User: The target is UPF0102 protein DDY13_06265 from Cytophagales.

Target sequence: MRNNTQLGQEGEKIAMDYLIREGYEILHQNYRHKRSEIDLIAKKKGVVVFVEVKMRSSVNFGQPEEAVDEKKEEQIMMGAEAYIEQENWSGPLRFDILSIVKNKSRVEEIRHFVDAFG

Starting nanobody, numbered sequentially: QVQLQESGGGLVQAGGSLRLSCTASGRTGNILTMGWFRQAPGKDREFVAAIGWYLGDTDNAGSVKGRFTISRDNAKNTVYLQMNSLKPEDTAVYYCAASFNSNSTSESYYDYWGQGTQVTVSS

The two are predicted to dock like this:
Amino acid sequence: MRNNTQLGQEGEKIAMDYLIREGYEILHQNYRHKRSEIDLIAKKKGVVVFVEVKMRSSVNFGQPEEAVDEKKEEQIMMGAEAYIEQENWSGPLRFDILSIVKNKSRVEEIRHFVDAFG
Amino acid sequence: QVQLQESGGGLVQAGGSLRLSCTASGRTGNILTMGWFRQAPGKDREFVAAIGWYLGDTDNAGSVKGRFTISRDNAKNTVYLQMNSLKPEDTAVYYCAASFNSNSTSESYYDYWGQGTQVTVSS
């Protein structure tokens, strides 16, 4: 059984591949500011999108948490504010969730929750 | 909202090789599995090979194992079927298919289909 760090890195790679196939440009991976970390930052059609990636194995049949709790949302939004100041971005923003279920050999499900919080 | 386009079919002598291509367009992020099926005249459509869209794992039908190889090029949204050591019984229309499910061998799980490409293997 892989450790949580390896599983998280796989989930982020799958999410990045999904976004690229859906026409997004990947701007940043694992953006950190103070205590916040943003899994992926992407752009499509003039919108900068901050993406939280959630991944679980299919052997855990519980529902993946599609929502991000309020504390996590606040941390992500603080990191997003820092990112747009750093890049001098004044255009539209969006906060998405990508939910991935995977078994050992194959992705079982990908769900993209557009504009999920923020 | 996935469109599939096959290419690479044709006439080849027994023992020869062909490579089929299938390019996916549209909402391709939702694809989990790409597959190849074939249908000979008067026969049911049968599974040939499949590949996981994101992780690249493969399955092959027993009748083509060791002779056919499925692969992908993620940058081109394309899957390939390399067919070696071709036999007259490989003559069929070959269909590319895409599934939003991870199950790879039953045609009932495939949501989108190409129009097919003819492969004819002469003796």

Reply: All structures and binding effects here are predictions and may be mistaken.

User: Would N30M+D59E+S102R be expected to raise or lower binding?

Reply: Lower it sharply, most likely, with no reliable complex predicted. Binder Asp59 originally forms a salt bridge with target Arg106, Ser102 in CDR3 hydrogen-bonds to target Arg106 and Glu108, and Asn30 only grazes the surface. An arginine at 102 might repel Arg106, though that replacement isn't isolated.

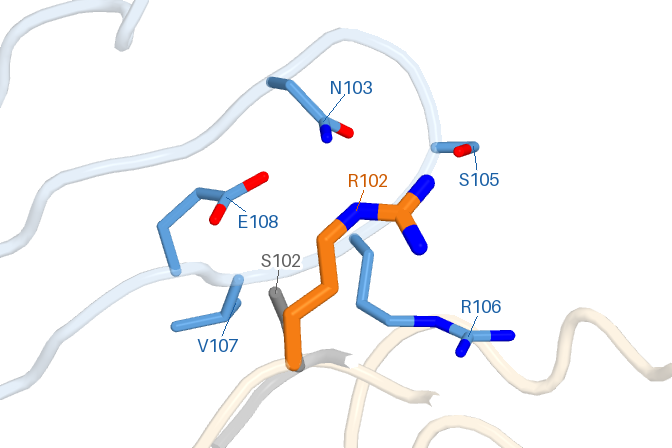
S102R overlaid on the parent pose near target Arg106 and Glu108, with the old side chain gray, the new orange and target residues blue. Throughout, dashed lines are the polar contacts of just the one model drawn; the text counts only contacts that most of the models share.

User: What is the expected affinity change for Y54L?

Reply: A large predicted decrease. Binder Tyr54, in CDR2, rests against target Ile14, Asp17, Tyr18, Arg21, Val107 and Ile110, spanning helix and strand. Leucine yields no dependable pose, probably because it cannot fill the space the ring covers.

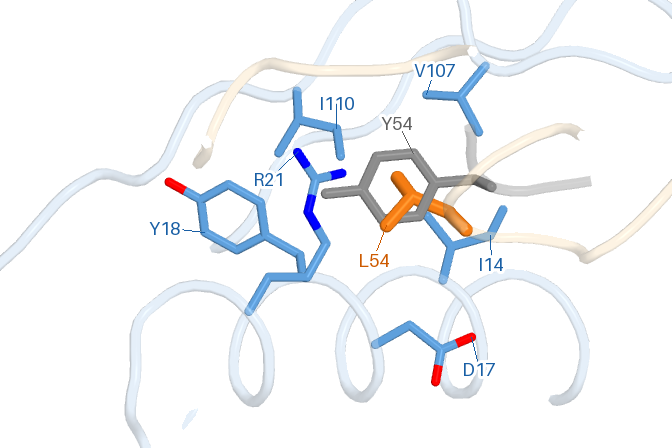
Y54L among target Ile14, Tyr18, Arg21 and Ile110.

User: Quick check on L32R+W53N+L55E: gain, loss, or wash?

Reply: A heavy predicted loss, leaving the binding mode uncertain. Binder Leu32 brushes target residues 107–110, Trp53 leans on target Arg21, and Leu55 contacts target Ile14, Lys102 and residues 105–107. Making all three hydrophobic side chains polar plausibly costs that packing.

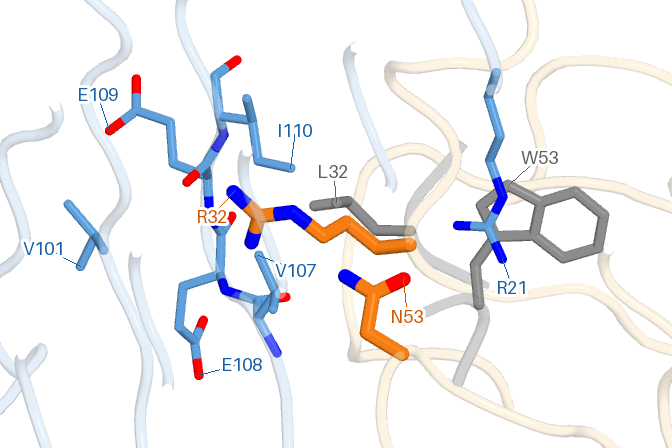
L32R and W53N on the parent pose, near target Arg21 and Val107 through Ile110.

User: Is R27F+L55W predicted to raise or lower binding?

Reply: Lower it greatly, by prediction; no convincing complex forms. Phenylalanine cannot keep binder Arg27's salt bridge with target Glu22, and tryptophan may be too bulky for Leu55's place. Either could be responsible.

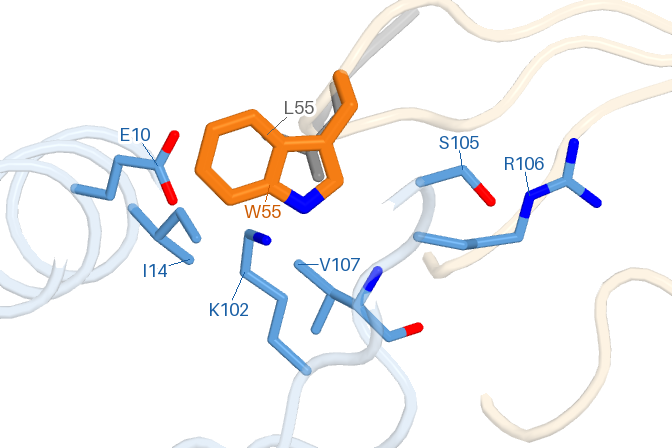
L55W on the parent pose, near target Ile14, Lys102 and Val107.

User: How is affinity expected to change with G29F+S102R+E107S?

Reply: A steep modelled decrease, without a trustworthy pose. Binder Gly29, in CDR1, makes a backbone hydrogen bond to target Glu22, where a ring may not fit. Ser102's hydrogen bonds are again at stake, while binder Glu107 has no lasting contact to lose.

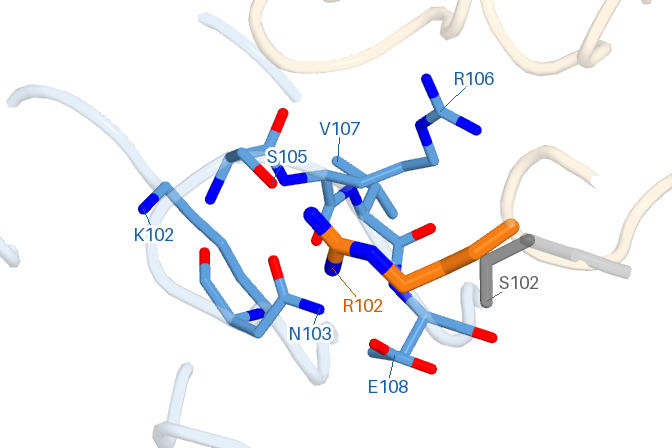
S102R on the parent pose, beside target Arg106 and Glu108.

User: W53E+Y109D: gain, loss, or wash?

Reply: A predicted gain, so this becomes the parent sequence. Binder Glu53 trades tryptophan's packing on target Arg21 for a backbone hydrogen bond, while Asp59 loses its salt bridge to target Arg106. Binder position 109 stays off the interface. Added negative charge may suit these basic target residues, but neither replacement can be credited alone.

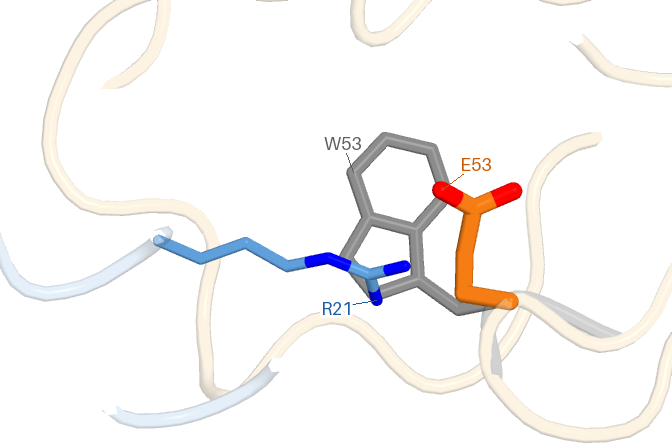
W53E beside target Arg21.

User: Is R27N+L55F+N103Q expected to raise or lower binding?

Reply: It is predicted to lower it considerably. Binder Asn27 still touches target Glu22 and removes a positive charge near target Lys44. Phe55 keeps leucine's partners, and Gln103 swaps packing on target Arg106 for a backbone hydrogen bond. These modest shifts don't explain the drop.

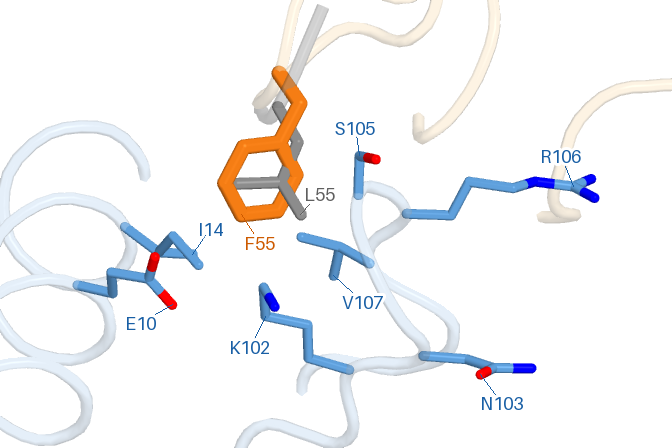
L55F near target Ile14, Lys102 and Val107.

User: What affinity change is expected for D57E?

Reply: A predicted increase, and it joins the parent sequence. Binder Asp57, in CDR2, touches target Ser105 and forms a salt bridge with target Arg106; Glu57 simply lies against Arg106. The longer side chain may fit better, though the contacts alone don't account for the gain.

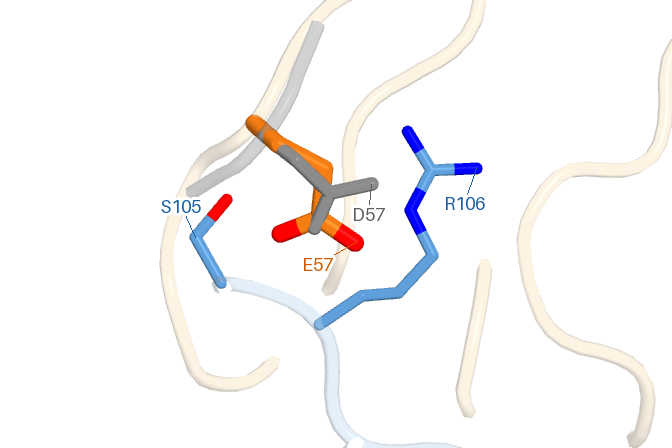
D57E beside target Ser105 and Arg106.

User: Gain, loss, or wash for E53W+E57D?

Reply: A predicted loss. Restoring these starting residues adds contacts: binder Trp53 packs against target Arg21 while keeping the hydrogen bond, Asp57 regains its salt bridge to target Arg106, and Leu32 meets target Val107. More contacts need not mean stronger predicted binding, and the glutamates stay.

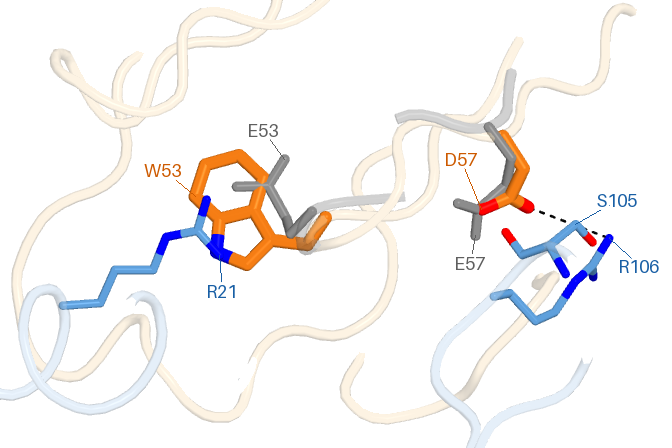
E53W and E57D with target Arg21, Ser105 and Arg106.

User: Would E57D+N103D+E107A be expected to raise or lower binding?

Reply: Neither; predicted binding stays about the same, and the parent sequence stands. Binder Asp57 adds contact with target Ser105, Asp103 turns a hydrogen bond to target Arg106 into a salt bridge, and Ala107 remains uninvolved. The new bridge might offset giving up Glu57.

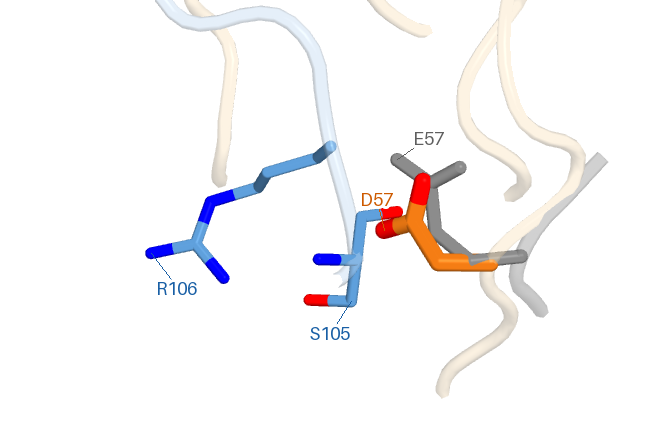
E57D near target Ser105 and Arg106.

User: What is the expected affinity change for G29A+N103S?

Reply: A large computed decrease. Binder Ala29 presses against target Tyr18, Arg21 and Glu22 but loses glycine's backbone bond, and framework Asn74 loses its hydrogen bond to target Arg21. Ser103 keeps only a backbone bond to target Arg106. Even a methyl may displace CDR1, though serine could share the blame.

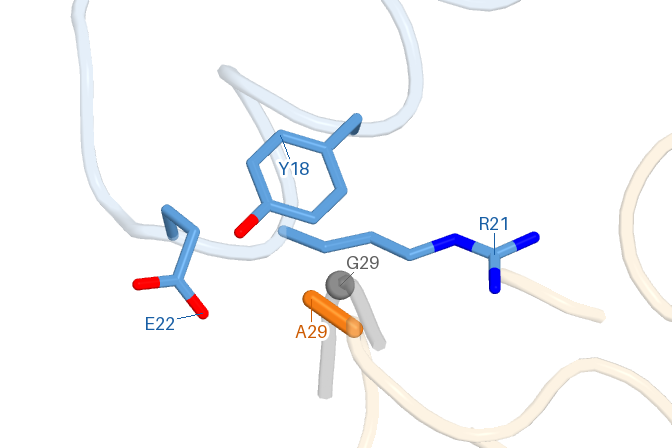
G29A against target Tyr18, Arg21 and Glu22.

User: And M34V+N101R+E107A: gain, loss, or wash?

Reply: A predicted gain, and all three enter the parent sequence. None of these binder positions touches the target steadily, before or after, so contacts offer no explanation. An indirect effect on loop shape is possible.

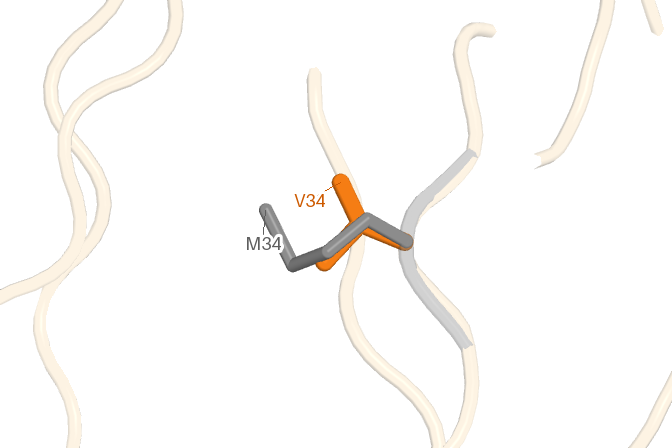
M34V, with no target residue close enough to draw.

User: Is T28V+N103P predicted to raise or lower binding?

Reply: Lower it markedly, as modelled. Binder Pro103 loses asparagine's hydrogen bond and packing with target Arg106. Thr28 pairs backbone to backbone with target Arg21, whereas Val28 packs on it and makes backbone bonds to both Arg21 and Glu22. Binder Ile31 gains a backbone bond to Arg21, and Glu53 trades its own for a salt bridge. These apparently cannot make up for the CDR3 loss, although the rearrangement itself might hurt.

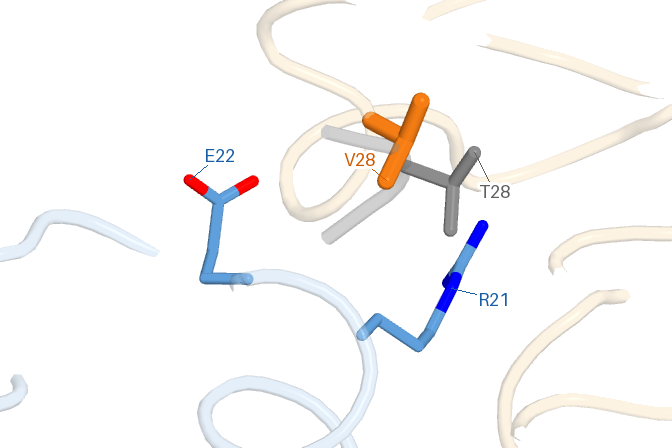
T28V beside target Arg21 and Glu22.

User: How is affinity expected to change with T28I+Y54D+N103H?

Reply: A large predicted decrease, with no settled pose. Binder Thr28 and Asn103 hold target Arg21 and Arg106 respectively, but Y54D is the likeliest culprit: it puts a small acid into a largely hydrophobic site beside target Asp17.

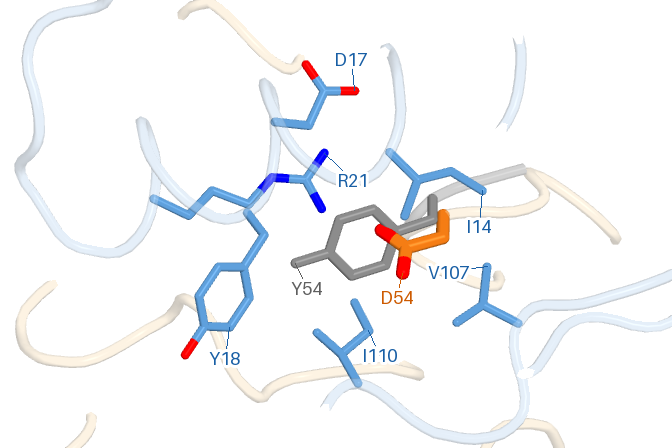
Y54D on the parent pose, among target Ile14, Asp17 and Tyr18.

User: T28I+G29R+Y54F: gain, loss, or wash?

Reply: A severe predicted loss, and no credible complex. Binder Phe54 keeps the ring, but the other replacements could disturb CDR1's backbone bonds to target Arg21 and Glu22. Whether tyrosine's hydroxyl matters therefore stays unresolved.

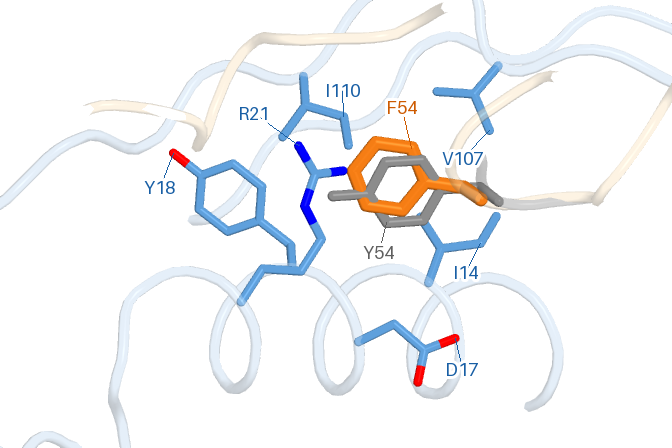
Y54F among target Asp17, Tyr18 and Arg21.

User: Is L55Q expected to raise or lower binding?

Reply: Lower it, by prediction. Binder Gln55 keeps target Lys102 and Arg106 and picks up Ser105, but lets go of Ile14 and Val107. Those two hydrophobic partners probably suit leucine better than a polar amide.

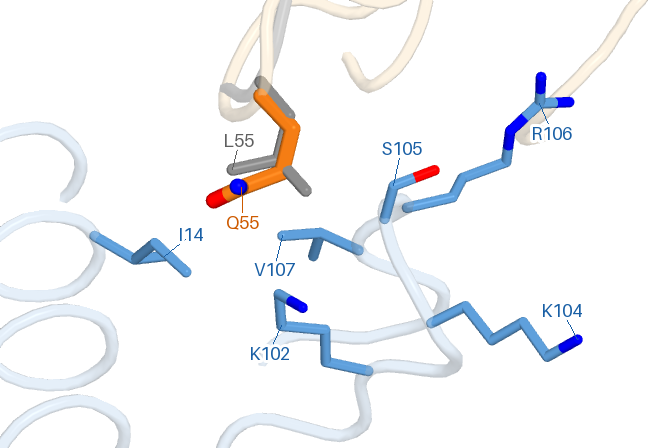
L55Q near target Ile14, Lys102, Ser105 and Val107.

User: What affinity change is expected for G29R+L55Y?

Reply: A large modelled decrease, with the pose undetermined. Arginine may crowd binder Gly29's close approach to target Glu22, and tyrosine may overfill Leu55's site by target Ile14 and Val107. Their effects can't be separated.

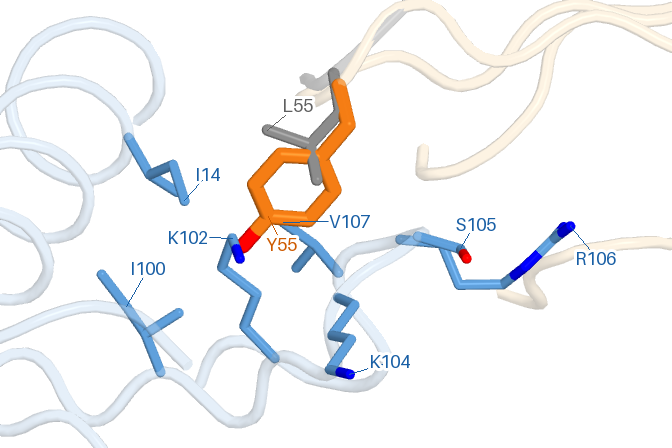
L55Y on the parent pose, near target Ile14, Lys102 and Val107.

User: Gain, loss, or wash for R27K+G29R+Y54L?

Reply: A large predicted loss, again without a reliable complex. Lysine retains binder Arg27's positive charge near target Lys44, and G29R threatens the backbone bond to target Glu22. Y54L could suffice, since alone it undid the starting design's pose.

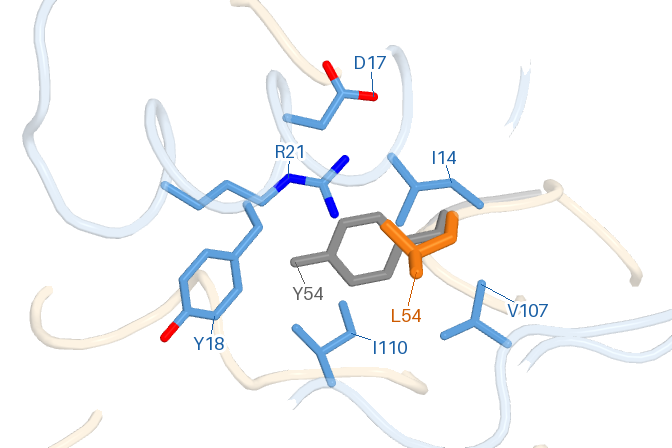
Y54L on the parent pose, among target Ile14, Tyr18 and Ile110.

User: Which design comes out best?

Reply: The one carrying M34V+W53E+D57E+N101R+E107A+Y109D. It is predicted to bind far better than the start, with a confidently modelled interface.

Its sequence: QVQLQESGGGLVQAGGSLRLSCTASGRTGNILTVGWFRQAPGKDREFVAAIGEYLGETDNAGSVKGRFTISRDNAKNTVYLQMNSLKPEDTAVYYCAASFRSNSTSASDYDYWGQGTQVTVSS

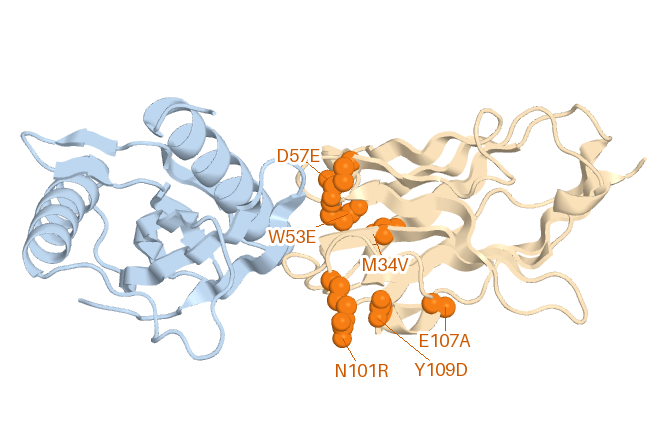
The final complex, target pale blue and binder pale orange, with changed side chains as orange spheres.

User: What does this target want from a binder?

Reply: The predictions favor a hydrophobic CDR2 core: Tyr54 across the target's helix and strand, and Leu55 against target Ile14 and Val107. Single replacements support both.

Around that core, they favor polar partners for two target arginines. Arg106 takes binder Glu57, which forms a salt bridge in the final model, and Asn103, where aspartate may also serve. Binder Ser102 rests on it too and hydrogen-bonds to target Glu108. Arg21 takes hydrogen bonds from binder Thr28, Glu53 and Asn74, while Gly29 bonds to target Glu22.

They argue against shrinking binder Tyr54 or making Leu55 polar. Aromatics at 55, any side chain at 29, arginine at 102 and proline at 103 also look best avoided, though each appears only alongside other replacements.